Interviewer: The target is a bacterial DUF5666 domain-containing protein, possibly just one domain of it: MHCRSLQFVCFVVFSLLTSMAQESKAPAVLQPGAEYSGMYNFLRDGEFVQVTVEDHGNVTGFISRFGDSESDRGAFLDHFFKQGKLDGNKLSFTTQVVHGVSFEFRGTVDRGDGKKTGDEAYYVLKGTLTETATDEAKKTSSRTREVALKSFPQDMSPPRP

The starting minibinder is: MKSEEEIEKLFELFPSYLVRLRKYAEKQIKEAEGDPEKLKKAVEDVVDFLKQIVVYFLYKLRQ

Backbone model:
Amino acid sequence: MHCRSLQFVCFVVFSLLTSMAQESKAPAVLQPGAEYSGMYNFLRDGEFVQVTVEDHGNVTGFISRFGDSESDRGAFLDHFFKQGKLDGNKLSFTTQVVHGVSFEFRGTVDRGDGKKTGDEAYYVLKGTLTETATDEAKKTSSRTREVALKSFPQDMSPPRP
Amino acid sequence: MKSEEEIEKLFELFPSYLVRLRKYAEKQIKEAEGDPEKLKKAVEDVVDFLKQIVVYFLYKLRQ
């Protein structure tokens, strides 16, 4: 039986390489806040925010969300960061406008409910999210809400039976 | 949440991540056009995004 083992072996090898690379990279030596990098849940199931902490407190990434209008049904809207900054645990970013919508986040990266590094929700982006929308009539509206965006799991090491 | 319903929901979401990976890859490769150093970074970033998707999926299945 050759097909079942191949896919599992490839995945195990990938997991091991990722774990070893994660340990050997020592990202804390390269830049502060690198441990905050990763994907975070957004507002709905299947939506996310990708956050990458780079040199000098610069943050890149994007929000990937589902569209709300009939013309956007079944489409994903990816809002890349226009600016992003991290100072200590204080995080802010703004996005480019996509289909008339942009976002701004202002808040902090907090510890969440995850028990150890790499668990789901080990970090949480807690703060305010402002959505700005411009319609076809050039009318602009904004909506601000408090959010707590939970980190995706990052630990791929599978348990042995 | 340990039912076939939970597993089915997870598999319904997975294709949407692959569509977004494809769009991300196309954007990154297009922006790196003609610059070998940018192309190398684009490939690394795409691989990293794929890794994050896989980790998420397997974590949810194992939970």

Designer: Every structure and effect on binding here is a computed best guess, not a measurement.

Interviewer: Would methionine in place of Leu58 and arginine in place of Lys60, both in the binder's second helix, strengthen or weaken its hold on the target?

Designer: Neither, by prediction. Met58 reaches the target's Met156, where leucine had no stable partner, and Arg60 trades a salt bridge with target Glu120 for one with target Asp45. Elsewhere, the binder's Tyr59 gains a hydrogen bond to target Glu120, while its Tyr24 leaves target Phe80. These changes may cancel out, and the starting design remains the current lead.

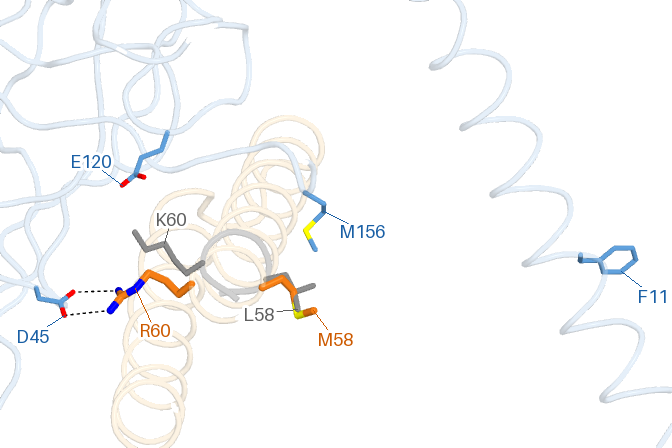
Methionine in place of Leu58 and arginine in place of Lys60 near target Asp45, Glu120 and Met156, with old side chains gray, new ones orange and target residues blue. These views use one predicted model apiece and draw its polar contacts as dashes; a bond that most other predictions lack is treated as absent in the text.

Interviewer: Evaluate histidine in place of Gln52 with isoleucine in place of Val55.

Designer: Predicted affinity decreases. On the binder's second helix, Gln52 hydrogen-bonds to the backbone of target Met39, and Val55 rests against the target's loop from Gln154 to Met156. Bulkier side chains may fit poorly there, but the mutant cannot be placed reliably enough to tell.

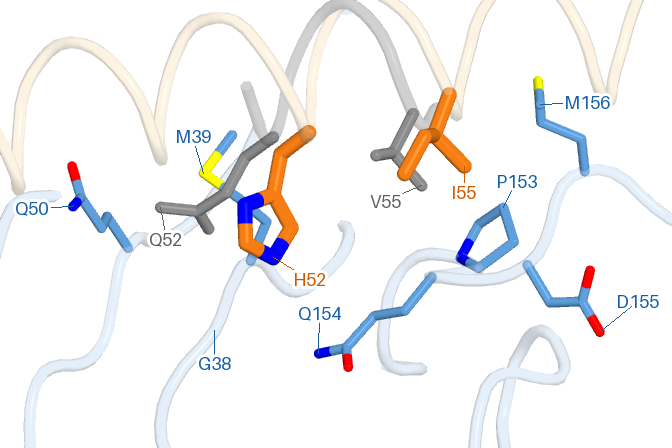
Histidine in place of Gln52 and isoleucine in place of Val55, near target Met39, Gln154 and Met156.

Interviewer: Is glutamate in place of both Arg20 and Tyr59 a gain or a loss?

Designer: A predicted loss, with no dependable bound structure. Arg20, on the first helix, lies against target Phe48 and Phe76 and hydrogen-bonds to target Ser64 and the Gly46 backbone. Tyr59 leans on target Glu120 and Pro153. Glutamate offers less nonpolar surface, and target Asp78 and Glu120 could repel it.

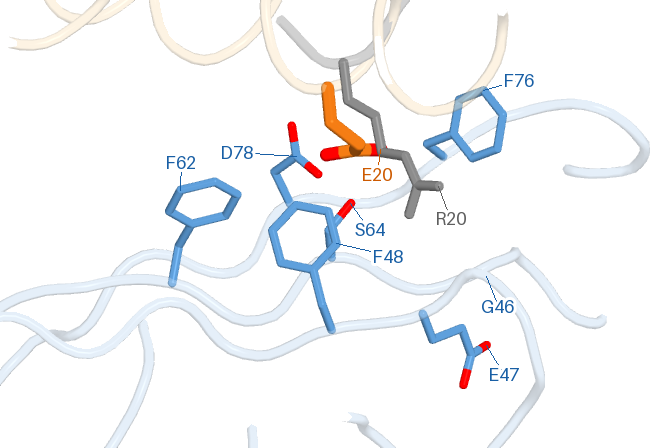
Glutamate in place of Arg20, overlaid on the current lead's pose near target Phe48, Phe76 and Asp78.

Interviewer: Would asparagine in place of Ser16, with phenylalanine in place of Leu58, bind better or worse?

Designer: Far worse, as modelled. The binder's Ser16 sits against target Phe76, while Leu58 has no consistent contact. Both swaps add bulk, but the mutant's placement is uncertain, so crowding is only a guess.

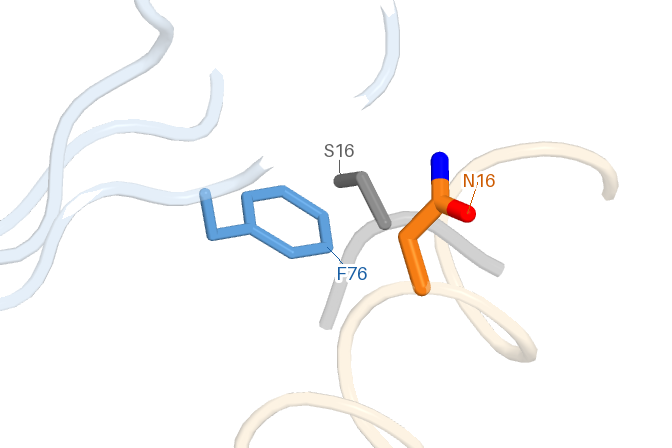
Asparagine in place of Ser16, beside target Phe76.

Interviewer: What do lysine in place of Tyr59 and glutamate in place of Gln63 do to affinity?

Designer: It is expected to decrease. The tyrosine ring that met target Glu120 and Pro153 is gone, and the binder's last residue, which only grazed Glu120, now shares its negative charge. Without a trustworthy pose, neither swap can be singled out.

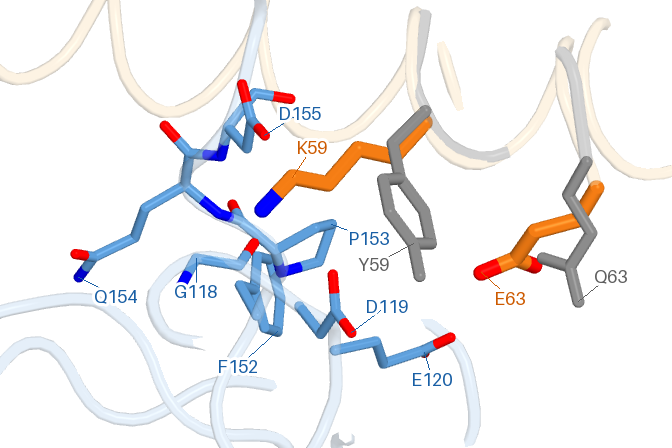
Lysine in place of Tyr59 and glutamate in place of Gln63, overlaid on the current lead's pose near target Glu120 and Pro153.

Interviewer: Gain or loss for lysine in place of both Arg20 and Gln52?

Designer: Seemingly a large loss, and the prediction finds no convincing fit. Each helix has a hydrogen-bonding residue replaced. Lysine cannot both donate and accept hydrogen bonds as glutamine's amide can, which may matter beside target Met39, though this pair leaves the cause open.

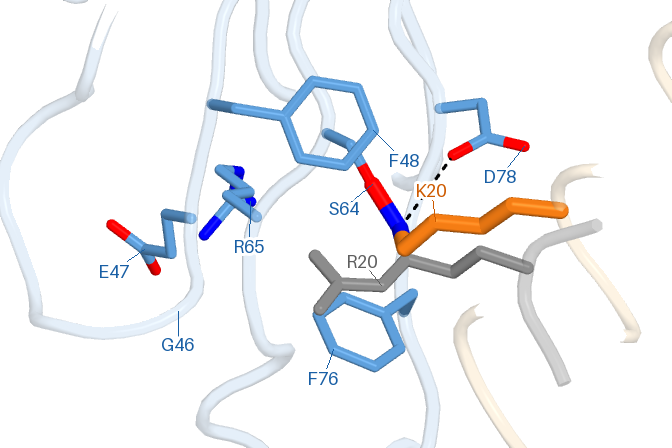
Lysine in place of Arg20, near target Gly46, Phe48, Ser64 and Asp78.

Interviewer: Would isoleucine in place of both Gln52 and Val54 make a better or worse binder?

Designer: Far worse, by prediction, with no clear docking position. The binder's Val54 has no regular partner, so suspicion falls on position 52, where isoleucine's side chain cannot hydrogen-bond to the target's Met39 backbone.

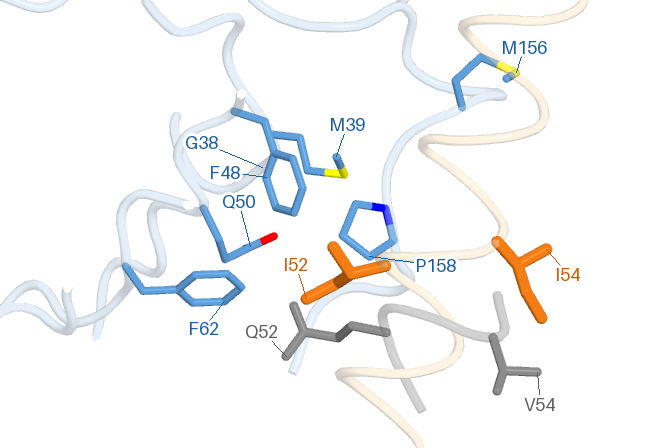
Isoleucine in place of Gln52 and Val54, near target Gly38, Met39 and Met156.

Interviewer: Evaluate alanine in place of Tyr17 with serine in place of Gln52.

Designer: Computed affinity decreases sharply, and the pose is unresolved. Alanine removes the first-helix ring that rested on target Phe48, and serine is probably too short to reach target Met39 as glutamine did.

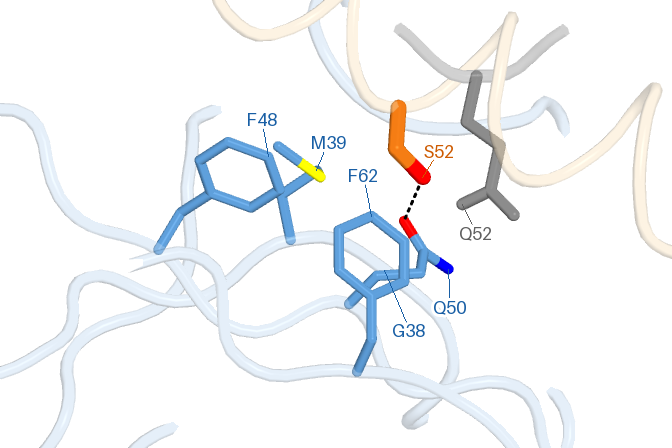
Serine in place of Gln52, near target Gly38, Met39 and Phe48.

Interviewer: Is arginine in place of Lys27, with isoleucine in place of Val46, a gain or a loss?

Designer: The prediction is a wash, so neither swap is kept. Arginine lies on target Phe80 as lysine did, suggesting that either long side chain serves. Binder position 46 makes no lasting contact before or after.

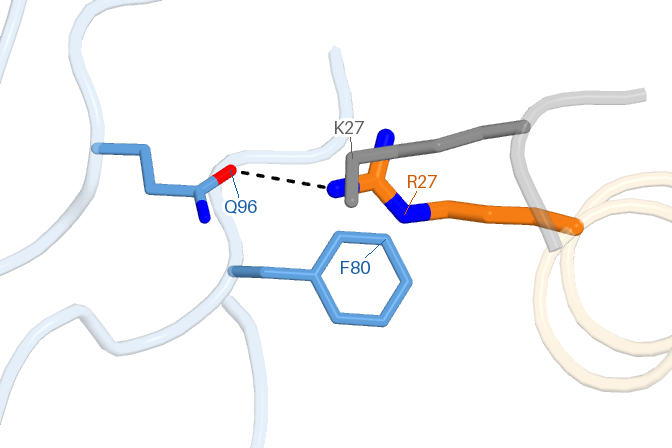
Arginine in place of Lys27, near target Phe80 and Gln96.

Interviewer: With asparagine in place of Arg20 and isoleucine in place of Leu58, would the binder hold the target more tightly or less?

Designer: Far less tightly in the prediction, which gives no reliable arrangement. Leu58 had no steady partner to lose, whereas asparagine probably lacks arginine's reach across target Phe48 and Phe76 to Ser64.

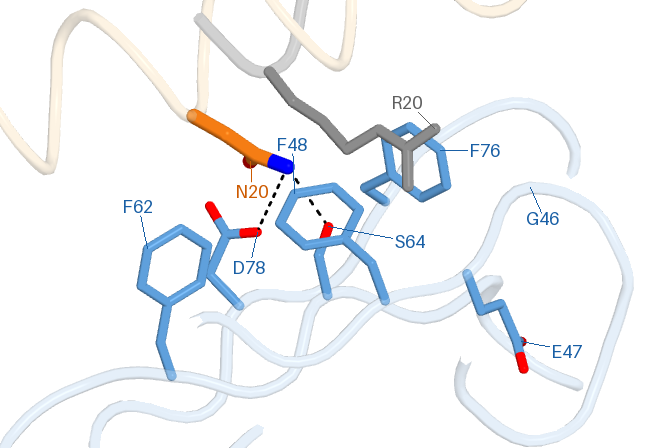
Asparagine in place of Arg20, near target Phe48, Ser64 and Phe76.

Interviewer: How does affinity respond to asparagine in place of Leu13 and tryptophan in place of Tyr17?

Designer: It is predicted to decrease. Leu13 only brushes target Asp45 and Gly46, while Tyr17 meets target Phe48. Added polarity or the larger ring might disturb this edge of the interface, but the new contacts are too uncertain to read.

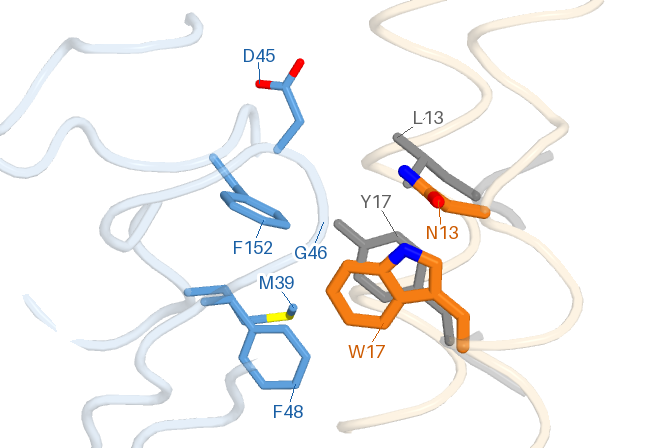
Asparagine in place of Leu13 and tryptophan in place of Tyr17, overlaid on the current lead's pose near target Asp45, Gly46 and Phe48.

Interviewer: Gain or loss for lysine in place of Gln28 with leucine in place of Phe49?

Designer: A predicted gain, and this mutant becomes the current lead. Phe49, on the second helix, touched target Met39, Phe48 and Phe62. Leucine keeps Met39 and Phe62, and the binder's Ile53 now reaches Met39 too. Perhaps the smaller side chain lets the helix settle onto this hydrophobic patch. Position 28 shows no stable contact either way, but its share cannot be separated.

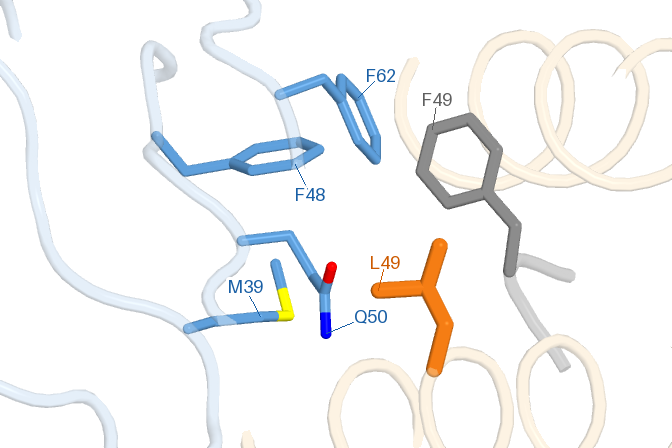
Leucine in place of Phe49, near target Met39, Phe48 and Phe62.

Interviewer: On that lead, would tryptophan in place of Tyr17 and isoleucine in place of Leu18 be better or worse?

Designer: Far worse, as computed, with no credible pose. Tyr17 fits against target Gly46 and Phe48, where tryptophan may be too large. Leu18 has no regular target contact, though isoleucine's branching near the backbone could suit the helix less.

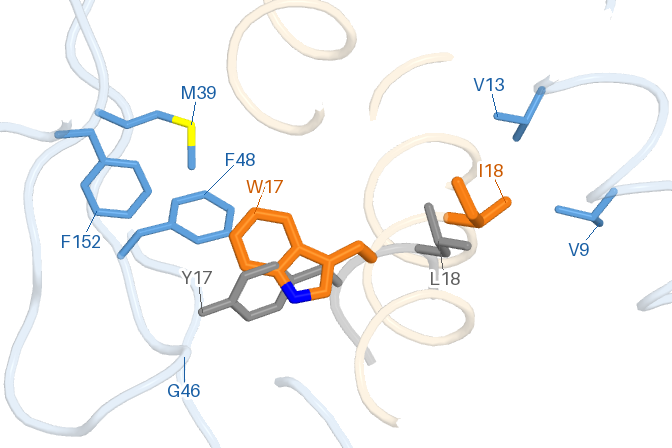
Tryptophan in place of Tyr17 and isoleucine in place of Leu18, near target Val9, Gly46 and Phe48.

Interviewer: Evaluate lysine in place of both Arg20 and Tyr59.

Designer: Predicted affinity increases greatly, and both swaps join the current lead. Lys20 gives up arginine's bond to target Gly46 but keeps Phe48, Phe76 and Ser64. It adds contact with target Phe62, a hydrogen bond to the Phe76 backbone and a salt bridge with Asp78. Its carbon chain suits the rings, and its charged tip suits the acid.

Lys59 leaves target Glu120, keeps Pro153, and gains Met156 and a hydrogen bond to the Asp155 backbone. The binder's Leu13 and Tyr17 also reach target Phe76, with Tyr17 now bonding to the Gly46 backbone. Each lysine appeared earlier in a losing mutant, so the accompanying swaps or the changed lead probably matter.

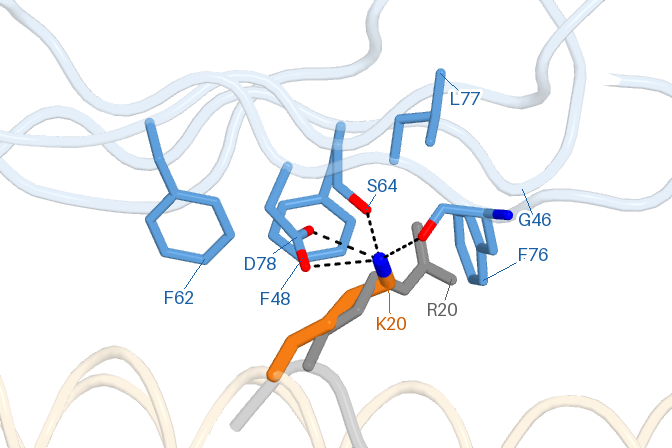
Lysine in place of Arg20, among target Phe48, Phe62, Ser64, Phe76 and Asp78.

Interviewer: Is arginine in place of Lys20, with methionine in place of Leu49, a gain or a loss?

Designer: A loss, as modelled. Arginine recovers the bond to target Gly46, which the binder's Tyr17 loses, and forfeits the salt bridge with target Asp78. Met49 extends beyond target Met39 to Phe48, Gln50 and Phe62, but touching more of the target apparently does not compensate.

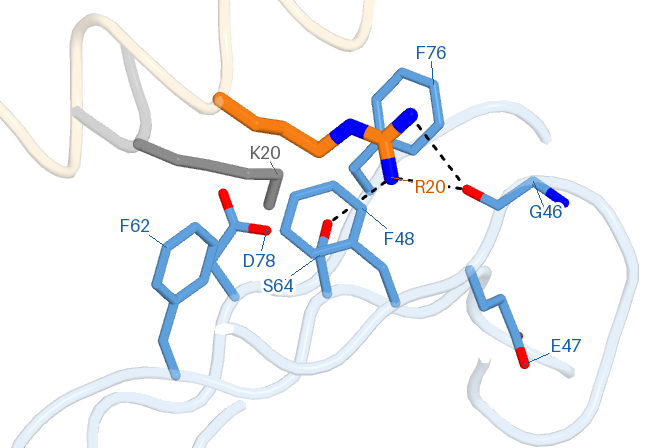
Arginine in place of Lys20, near target Gly46, Phe48 and Asp78.

Interviewer: Would tryptophan in place of Tyr17 and glutamate in place of Arg22 bind better or worse?

Designer: Worse, by prediction. Tryptophan reaches target Phe152 but loses tyrosine's contact with Phe76 and its hydrogen bond to the Gly46 backbone. The binder's Gln52 also loses target Phe152, while position 22 stays clear of the target. Every mutant with Trp17 fares worse, which points to the larger ring, though it never comes alone.

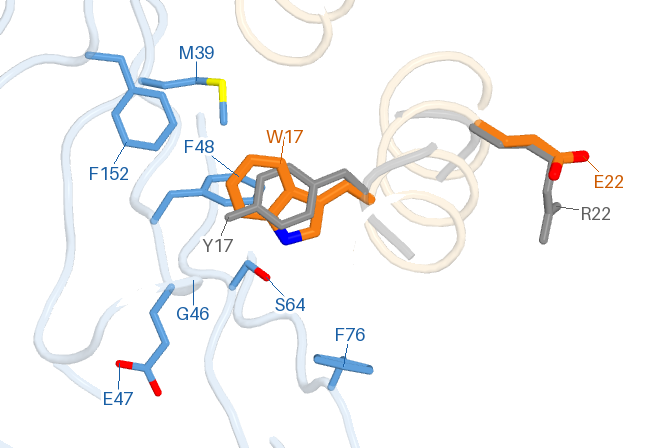
Tryptophan in place of Tyr17 and glutamate in place of Arg22, with target Gly46, Phe76 and Phe152.

Interviewer: Evaluate methionine in place of Leu18 with tyrosine in place of Ala25.

Designer: Expected affinity decreases steeply. Neither first-helix position had a stable contact, and only Met18 gains one, with target Val9. On the other helix, the binder's Lys41 and Gln52 lose bonds to the backbones of target Val53 and Pro153, and its Asp45 leaves target Thr52. The effect may be indirect, since the local contacts don't explain it.

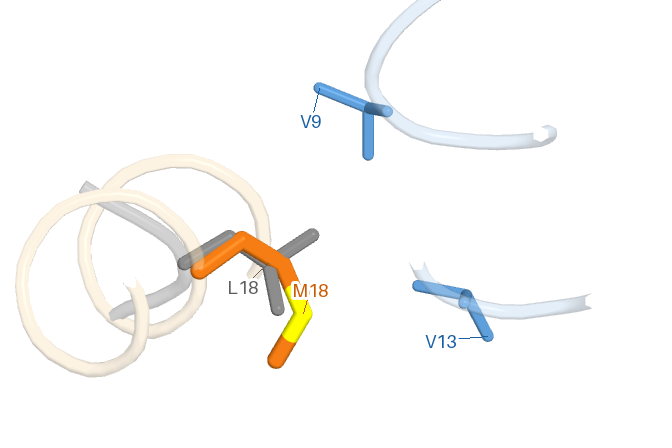
Methionine in place of Leu18, near target Val9 and Val13.

Interviewer: Gain or loss for aspartate in place of Leu13 with phenylalanine in place of Leu18?

Designer: A large predicted loss, with no well-defined complex. Leu13 now rests on target Phe76, a ring that is probably a poor neighbour for a negative charge. Phe18 could also disturb the binder's own packing.

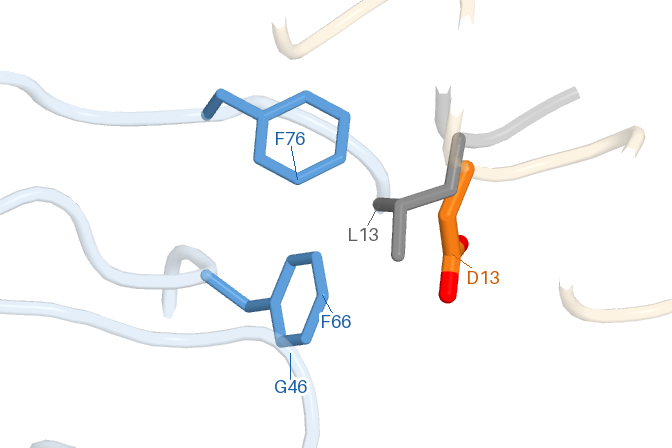
Aspartate in place of Leu13, near target Gly46, Phe66 and Phe76.

Interviewer: Would arginine in place of Lys20 and glutamate in place of Lys51 be better or worse?

Designer: Far worse, by prediction, and the binder shifts position. Arginine again lacks lysine's links to target Asp78 and the Phe76 backbone, and the binder's Tyr17 loses Phe76. Glu51 merely skims target Ala21, Ser24 and Lys25, where lysine had no steady contact. Both returns to arginine suggest that this lead prefers Lys20, although neither isolates it.

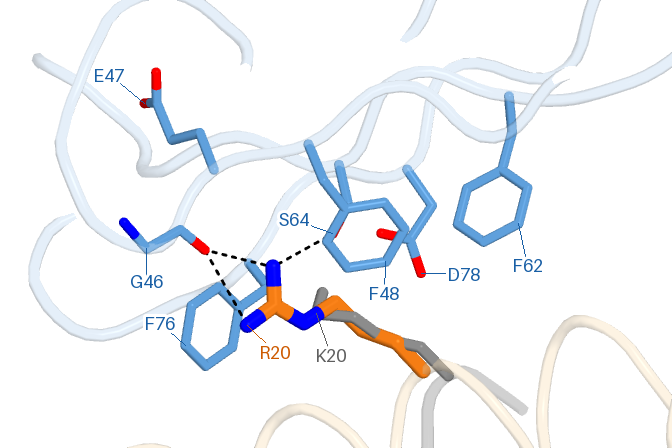
Arginine in place of Lys20, near target Ser64, Phe76 and Asp78.

Interviewer: Which design comes out best overall?

Designer: The one with lysine in place of Arg20, Gln28 and Tyr59, and leucine in place of Phe49. It is predicted to bind far better than the start, with a confidently modelled interface: MKSEEEIEKLFELFPSYLVKLRKYAEKKIKEAEGDPEKLKKAVEDVVDLLKQIVVYFLKKLRQ

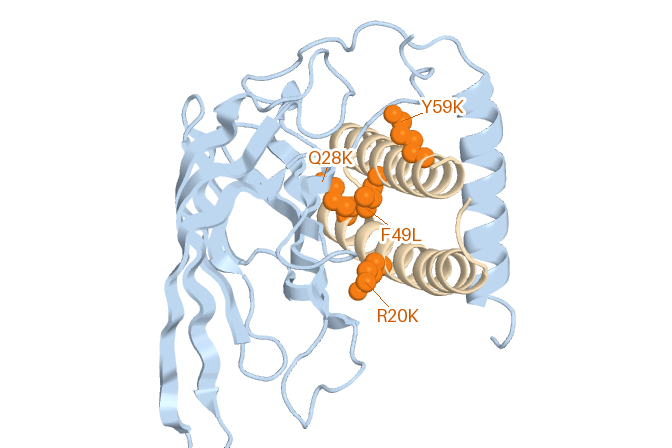
The final complex, with the target pale blue, the binder pale orange and side chains that differ from the start as orange spheres.

Interviewer: What does this target want from a binder?

Designer: The predictions favor a first helix that covers the target's aromatic patch of Phe48, Phe62 and Phe76. The binder's Lys20 lies across it to reach target Asp78, flanked by nonpolar Leu13, small Ser16, and Tyr17 and Tyr24, whose rings pack while they also hydrogen-bond. At binder position 27, either lysine or arginine appears to suit target Phe80.

On the second helix, they favor moderate-sized hydrophobic residues, Leu49 and Ile53, against target Met39. Gln52 bonds to the target's backbone at Met39, Phe152 and Pro153, while Val55, Tyr56, Leu58 and Lys59 line the target's loop from Phe152 to Met156. Around the rim, binder lysines meet target acids: Lys23 with Asp78, Lys28 and Lys41 with Glu54, and Lys60 with Asp45.

The predictions disfavor replacing the binder's Gln52, Tyr17 or Leu18, making position 13 polar, or putting a short or acidic residue at 20. All swaps come in pairs, so each single-position preference remains an inference.